# Nanobody replacements against a Mov34/MPN/PAD-1 family protein

The target is a Mov34/MPN/PAD-1 family protein from the DPANN group: MAWKIKHTVVHAILESAKHTYPDEFIALLGGNNKEQTITELVILPAIFGSEHAELRTDLLPFNANTVGSIHSHPGYSNRPSPEDLDTFAELGPIHLIVCEPFTEHNMAAYDQNGRKIQLQIVSEIQQK

The starting nanobody, numbered sequentially along its chain, is: QVQLQESGGGLVQAGGSLRLSCAASGSISSSNFMGWYRQAPGKQRELLASILVPGVPIYADSVKDRFTISRDNAKNTVYLQINSLKPEDTAVYYCNSVRFLRRGRIDAYWGQGTQVTVSS

Predicted starting complex, target first:
Amino acid sequence: MAWKIKHTVVHAILESAKHTYPDEFIALLGGNNKEQTITELVILPAIFGSEHAELRTDLLPFNANTVGSIHSHPGYSNRPSPEDLDTFAELGPIHLIVCEPFTEHNMAAYDQNGRKIQLQIVSEIQQK
Amino acid sequence: QVQLQESGGGLVQAGGSLRLSCAASGSISSSNFMGWYRQAPGKQRELLASILVPGVPIYADSVKDRFTISRDNAKNTVYLQINSLKPEDTAVYYCNSVRFLRRGRIDAYWGQGTQVTVSS
């Protein structure tokens, strides 16, 4: 079973990883869990309001549009660490890691248990 | 701590344009998303645009042809150019900063907002 991701989201991930290097790029993924599609980067979960504060997303109700996470490794391995696995279990069904060099070939997808899954890059997400 | 100060709002005729600015101070880094939201009376706050990396903006579908977000990292300032304004664009416009942290944490900060009023 393969997840699909829009190429525009992949482009944004790769550019973000290059520009934040040597720091990690971290973000959440938006899409549709039933369709197994990733269509956007999630900038702010819709659940919380206008107040300033540090918020814990692991304590939030699951947002139907948030499907997982993405982060970069400032090194040559895109395999999840034990810390990554703890995060994956809490943040949804799909997780991406990209490593150096930051290209499509170095982006890997994992399920919430850290098992590698297939990711297909597409130009458009069809809904009909 | 992050502090955000919006400016550039005001009254404008339909079809006009405004450029909103948001200056950030404090612990802003290249890892902070900067964005613009708006909230009309009686409605929920909605995302308009966000940007982390210059040249790779994210737009809501409703505004992608009329609004342009840009970011000047040297000045820690994000801009929103809003063109072809319509009365339904009348709202308070908020600047926002988001940093995603390990273990699923999020630091989110908001400005006080700037009013945009579009007359017919």

All structures and binding changes here are computed predictions of each variant's interface, not measurements.

## Trial 1

What do F33V in the nanobody's CDR1 and R105K in its CDR3 do?

They reduce predicted binding. F33 lies against target F25, A27 and I43, while R105 only grazes target E54, L55 and T57. The variant cannot be placed with confidence. Valine may be too small to cover the ring's hydrophobic patch, though either replacement could be responsible.

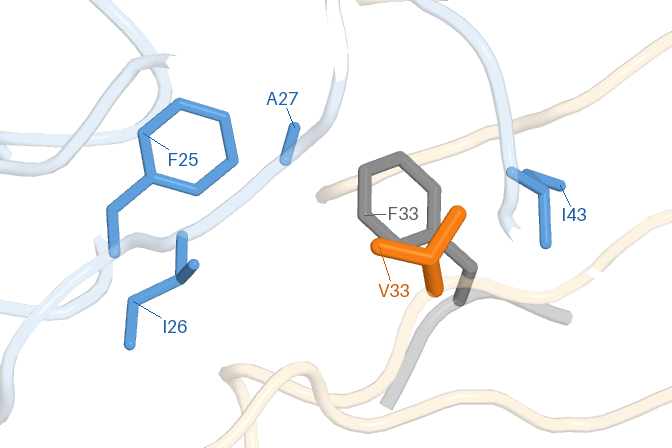
F33V beside target F25, A27 and I43, with the old side chain gray, the new one orange and target residues blue. In every panel, a dashed line is a polar contact in that particular model; some don't hold up in repeat predictions, and the text doesn't count them.

## Trial 2

How does the starting design fare with I58M in CDR2 and F100W in CDR3?

The modelled interaction gets weaker. I58 rests on target L41 and I43, and F100 on target I26, A27, L28 and I43. Both replacements stay hydrophobic, yet no reliable pose emerges, suggesting that shape also matters at one or both sites.

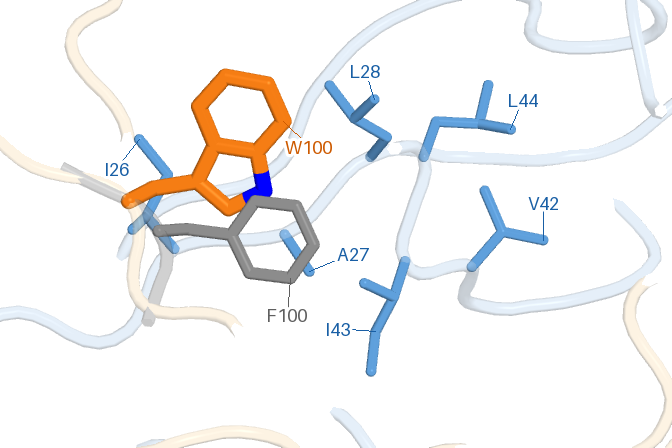
F100W near target I26, A27, L28 and I43.

## Trial 3

What happens with F33H alone?

The variant is a poorer predicted binder, with an uncertain pose. Histidine keeps a ring but is smaller and more polar, which probably suits the nonpolar surface of target F25, A27 and I43 less well.

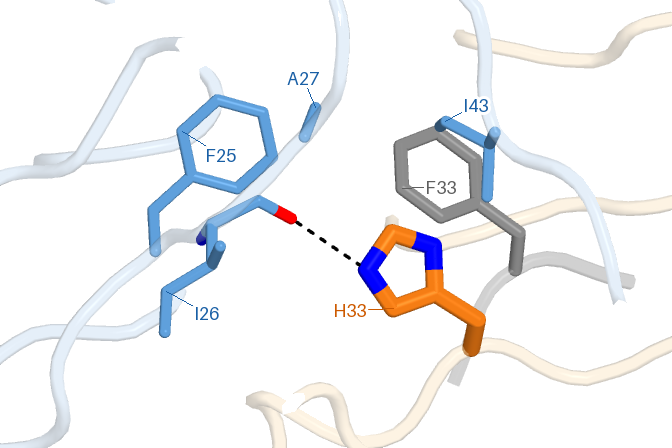
F33H with target F25, I26, A27 and I43.

## Trial 4

What follows from A108L and Y109Q, at the end of CDR3?

Predicted binding is greatly reduced. A108 only brushes target E51, H52 and A53, and Y109 lightly touches target H52. These slight contacts do not explain so large a loss, and the variant has no dependable pose to inspect.

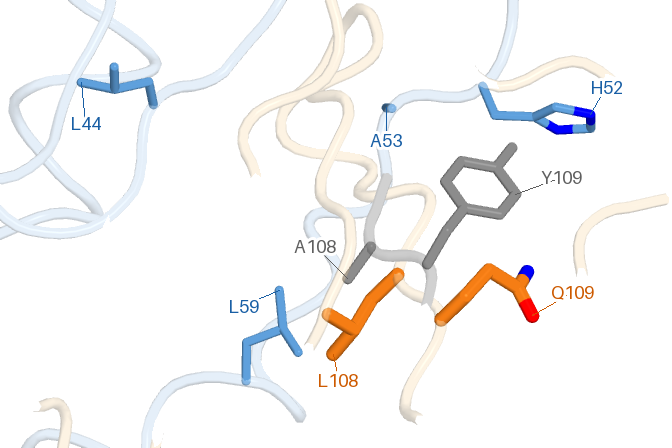
A108L and Y109Q near target L44, H52, A53 and L59.

## Trial 5

How do L52R in CDR2 and G104N in CDR3 affect the design?

They are predicted to diminish binding sharply, and leave the pose in doubt. L52 originally meets target F25, while G104 skims target L55, T57 and L91. Arginine may spoil a nonpolar contact, or asparagine may restrict a turn that relies on glycine's flexibility.

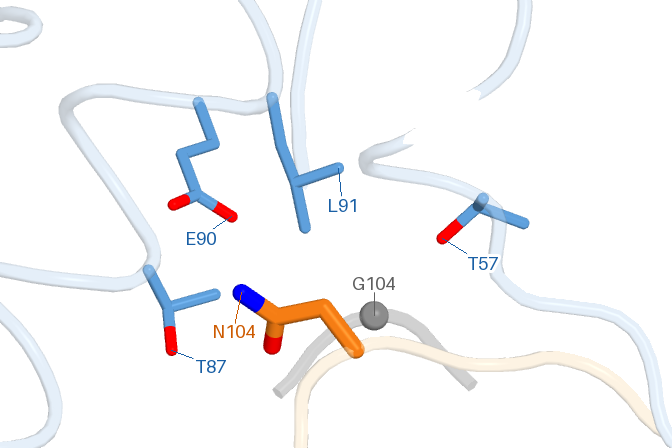
G104N near target T57, T87, E90 and L91, with the variant laid onto the earlier design's pose.

## Trial 6

What about S50D in CDR2 together with G104P?

This is a much poorer predicted binder, with no trustworthy placement. S50 sits against target I43, where aspartate would put a charge beside a hydrocarbon side chain. Proline would also constrain the backbone at 104. Either could contribute.

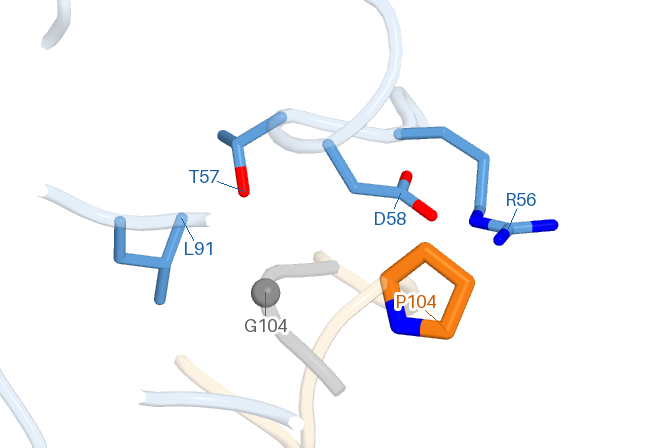
G104P near target R56, T57, D58 and L91, with the variant superimposed on the earlier design's pose.

## Trial 7

What is the effect of pairing V53I in CDR2 with F100P?

The modelled interaction gets far weaker. V53 contacts S16 and H19 on a target helix, where isoleucine adds bulk. Proline removes the ring covering target I26, A27, L28 and I43 and may bend CDR3. No confident structure results, and the two effects cannot be separated.

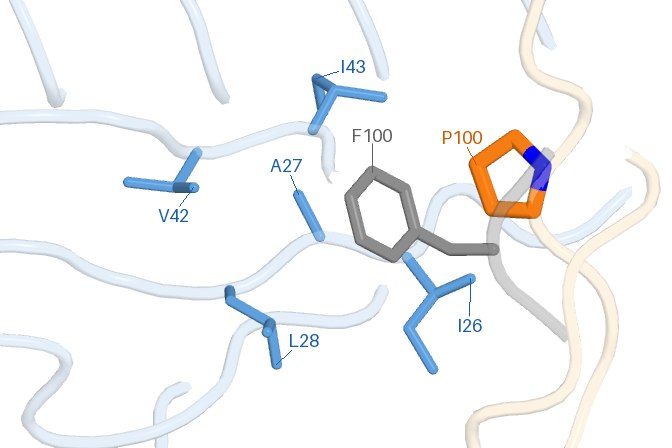
F100P beside target I26, A27, L28 and I43.

## Trial 8

How does the design respond to F33I and S50Y?

Predicted binding falls steeply. Both original residues touch target I43, and F33 also covers target F25 and A27. Removing one ring and adding another may leave a gap at 33 and crowding at 50, though the new pose is too uncertain to tell. The starting sequence remains the working design.

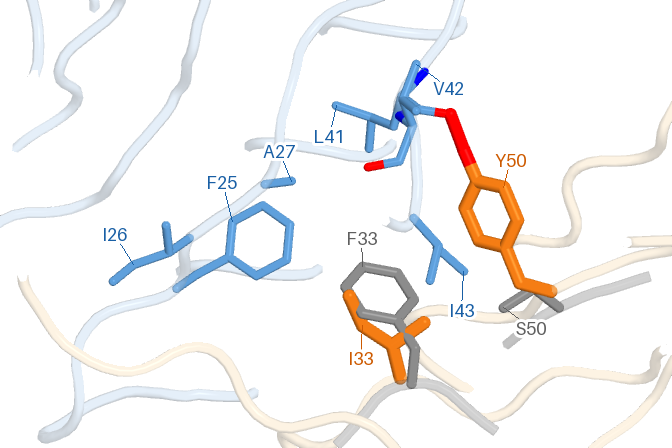
F33I and S50Y around target F25, A27, L41 and I43.

## Trial 9

What comes of S31K in CDR1 and V53A in CDR2?

Predicted binding is greatly improved, and both replacements enter the working design. S31 hardly reaches target T20, D23 and E24. The longer, positive K31 lies along T20 and D23, hydrogen-bonds to the T20 backbone and forms a salt bridge with D23. Binder A53 meets target E15 and H19, where valine meets S16 and H19.

Elsewhere, binder S30 gains a backbone hydrogen bond to target H19, binder L52 contacts that histidine too, and binder R99 pairs with target D23. Charge pairing and a closer fit to the helix plausibly cooperate, but neither replacement is tested alone.

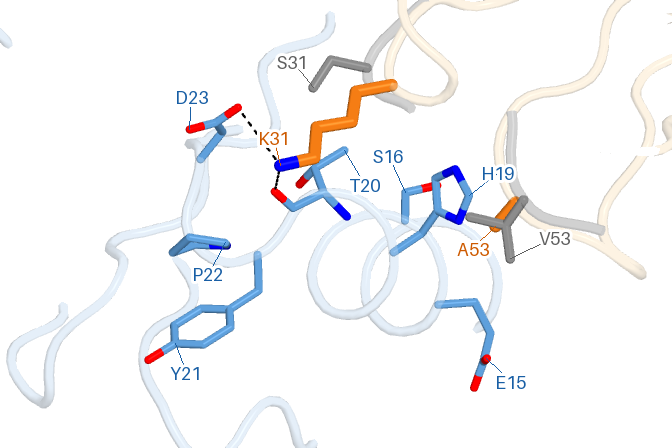
S31K and V53A with target E15, S16, H19, T20 and D23.

## Trial 10

What does K31R do to this working design?

It makes a far poorer predicted binder. Arginine keeps the salt bridge to target D23 but loses lysine's packing and its hydrogen bond to target T20. The nanobody shifts: its S30, L52 and A53 lose contacts with target H19, F25 and E15, respectively. Binder L47 gains target V42, but binder D61 and K64 approach like charges on target E40 and K6. Positive charge alone seems insufficient, and lysine's slimmer tip may fit better.

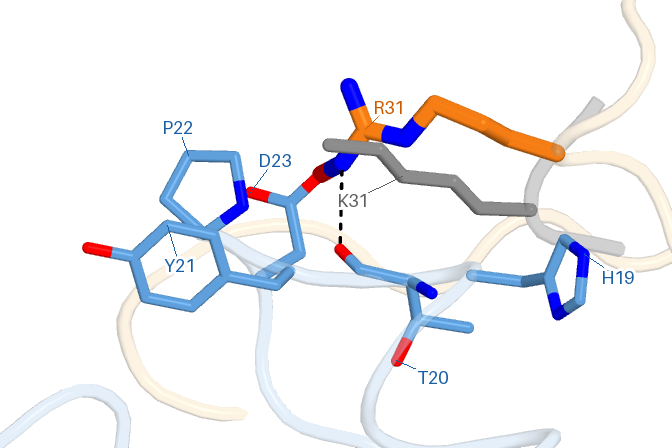
K31R beside target H19, T20 and D23.

## Trial 11

How does Y109R fare on its own?

The modelled interaction becomes much weaker. In the working design, Y109 now rests against target H52. Arginine finds no lasting contact, and the nanobody adopts a different pose. Ring-against-ring packing probably helps hold this end of CDR3.

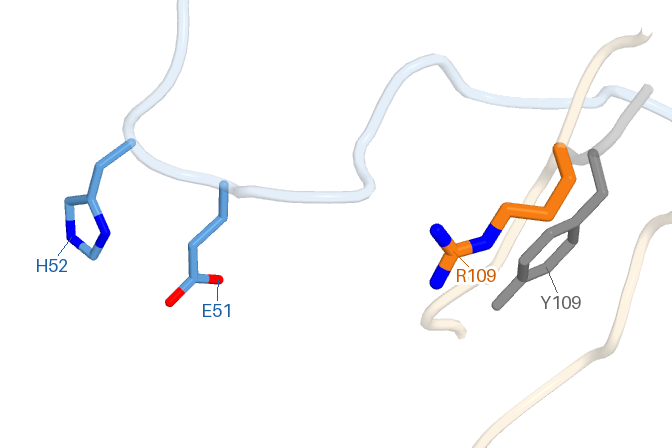
Y109R near target E51 and H52.

## Trial 12

What happens when CDR3 takes G104W and D107T?

The pair is predicted to diminish binding greatly. In the working design, G104 makes a backbone-to-backbone hydrogen bond with target T57, and D107 hydrogen-bonds to target H52. In the shifted variant, W104 instead nestles among target I26, S69, H71, E83, T87 and F88 and bonds to D84, while binder T107 merely grazes target E51 and H52. Binder K31 gains a hydrogen bond to target Y21 but loses its bond to T20 and its packing on T20 and D23. Tryptophan's new contacts apparently fail to offset the disruption.

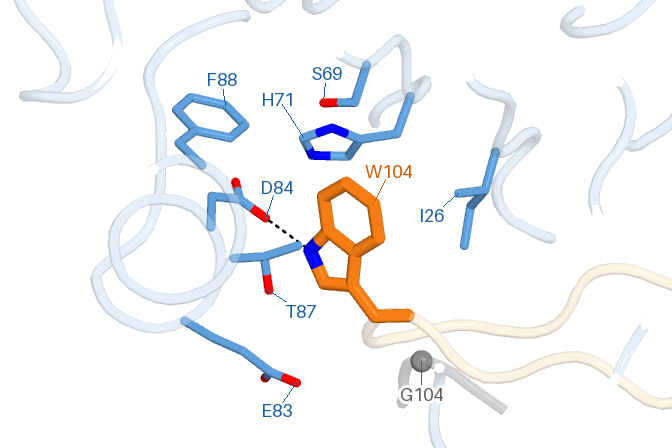
G104W among target I26, H71, E83, D84 and F88, with the old binder laid onto the new pose.

## Trial 13

What results from V56W in CDR2 and Y109H in CDR3?

Predicted binding is severely reduced, with no reliable pose. V56 fits against A12 and E15 on the target helix, where tryptophan may be too large. Histidine may also be a poor substitute for tyrosine against target H52.

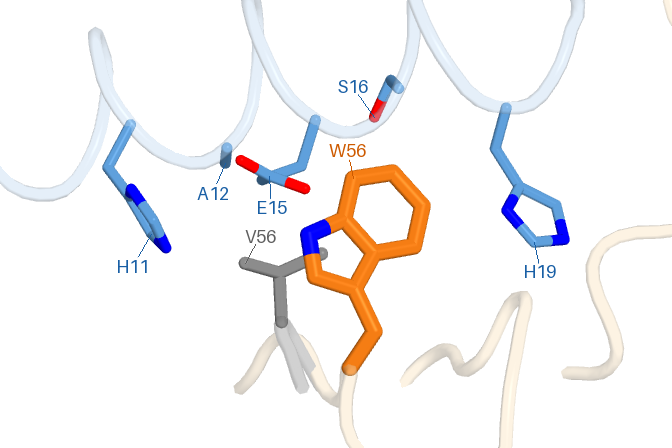
V56W beside target H11, A12, E15 and S16.

## Trial 14

How does the single replacement A53I turn out?

The modelled interaction gets far weaker. Isoleucine retains alanine's contacts with target E15 and H19 and adds S16. However, binder S50 loses target I43, binder V56 loses target E15, and binder K31 loses its hydrogen bond to target T20. Extra bulk probably props the nanobody away from the helix, a reading consistent with trials 7 and 9.

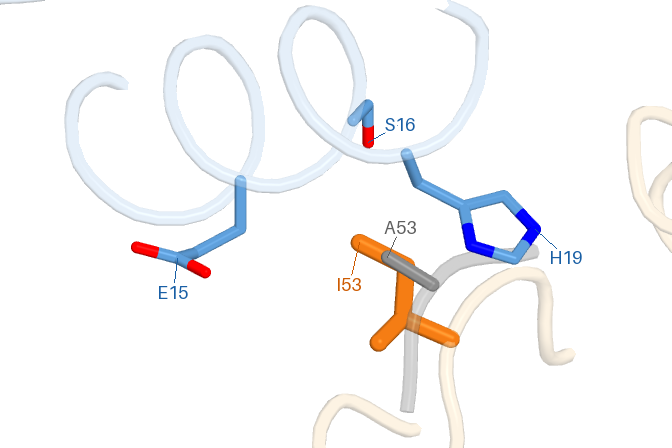
A53I with target E15, S16 and H19.

## Trial 15

What do D107N and Y109M do together?

They yield a much poorer predicted binder. Asparagine removes a negative charge near target E54, but the hydrogen bond to target H52 disappears. Methionine makes no consistent contact in place of tyrosine's packing on H52. The pose shifts, giving binder F33 and F100 new contacts but costing K31 its packing on target T20 and D23. Losing the hold on H52 may outweigh any relief of repulsion.

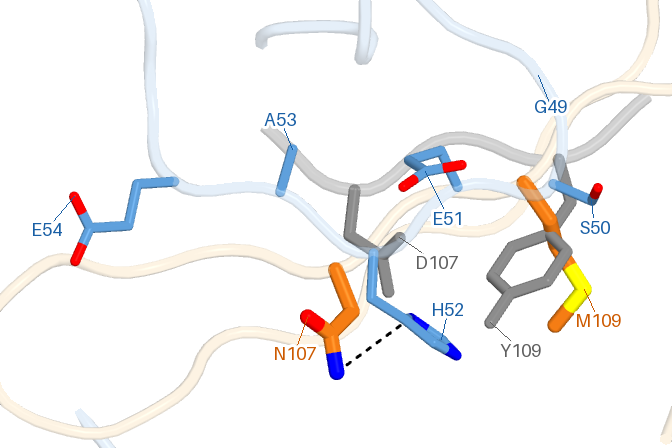
D107N and Y109M near target E51, H52, A53 and E54.

## Trial 16

What is the effect of S30H in CDR1?

It is predicted to boost binding and joins the working design. H30 keeps serine's backbone hydrogen bond to target H19 and adds packing against that residue, which binder P54 now touches as well. Fuller enclosure of H19 probably explains the gain. The hydrogen bond from K31 to target T20 and the salt bridge from R99 to target D23 disappear, so neither seems essential.

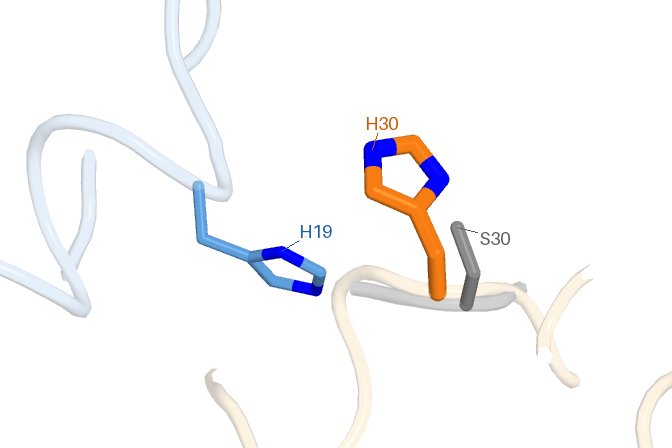
S30H beside target H19.

## Trial 17

How do V56P in CDR2 and R99G in CDR3 affect the working design?

Predicted binding drops sharply, and the variant's placement is uncertain. V56 lies against target A12 and E15, whereas R99 now only brushes target D23 and E24. Proline might distort CDR2, or glycine might loosen CDR3 next to F100. The contacts cannot settle which.

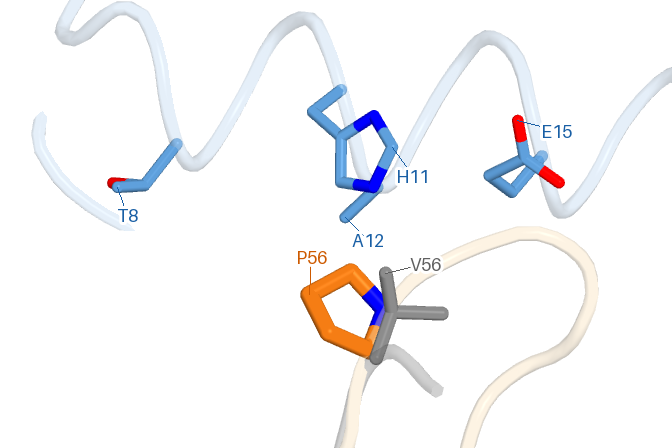
V56P near target T8, H11, A12 and E15, with the variant laid onto the earlier design's pose.

## The resulting design and what the target favors

The best design carries S30H, S31K and V53A. It is a far better predicted binder than the start, with a moderately confident interface.

Its sequence is: QVQLQESGGGLVQAGGSLRLSCAASGSISHKNFMGWYRQAPGKQRELLASILAPGVPIYADSVKDRFTISRDNAKNTVYLQINSLKPEDTAVYYCNSVRFLRRGRIDAYWGQGTQVTVSS

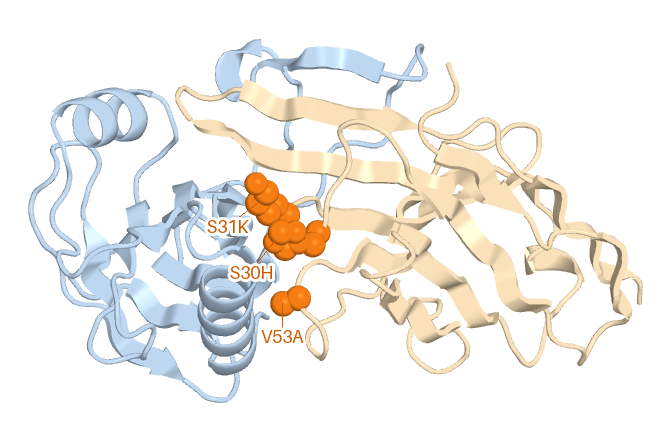
The whole final complex, with the target pale blue, the binder pale orange and side chains that differ from the start as orange spheres.

Around target H19 and D23, the predictions favor histidine at binder position 30, lysine at 31 and a small alanine at 53. They also favor keeping the hydrophobic contacts: binder F33 and L52 on target F25, V56 on target A12, I58 on target I43, and F100 on target I26 to L28. The small binder S50 also stays against I43. Apart from F33, support for keeping these residues comes from paired replacements.

In the modelled complex, binder G104, I106, A108 and W110 pair their backbones with target T57, L55, A53 and E51, respectively. Binder Y109 sets its ring against target H52, while binder R102 and R103, neither varied here, form salt bridges with target E24 and E83.

The predictions disfavor arginine at 31 or 109, histidine at 33 and isoleucine's bulk at 53. Paired replacements also caution against new prolines in the loops and against giving up glycine at 104. Overall, they favor added contacts that preserve the pose over those that displace it.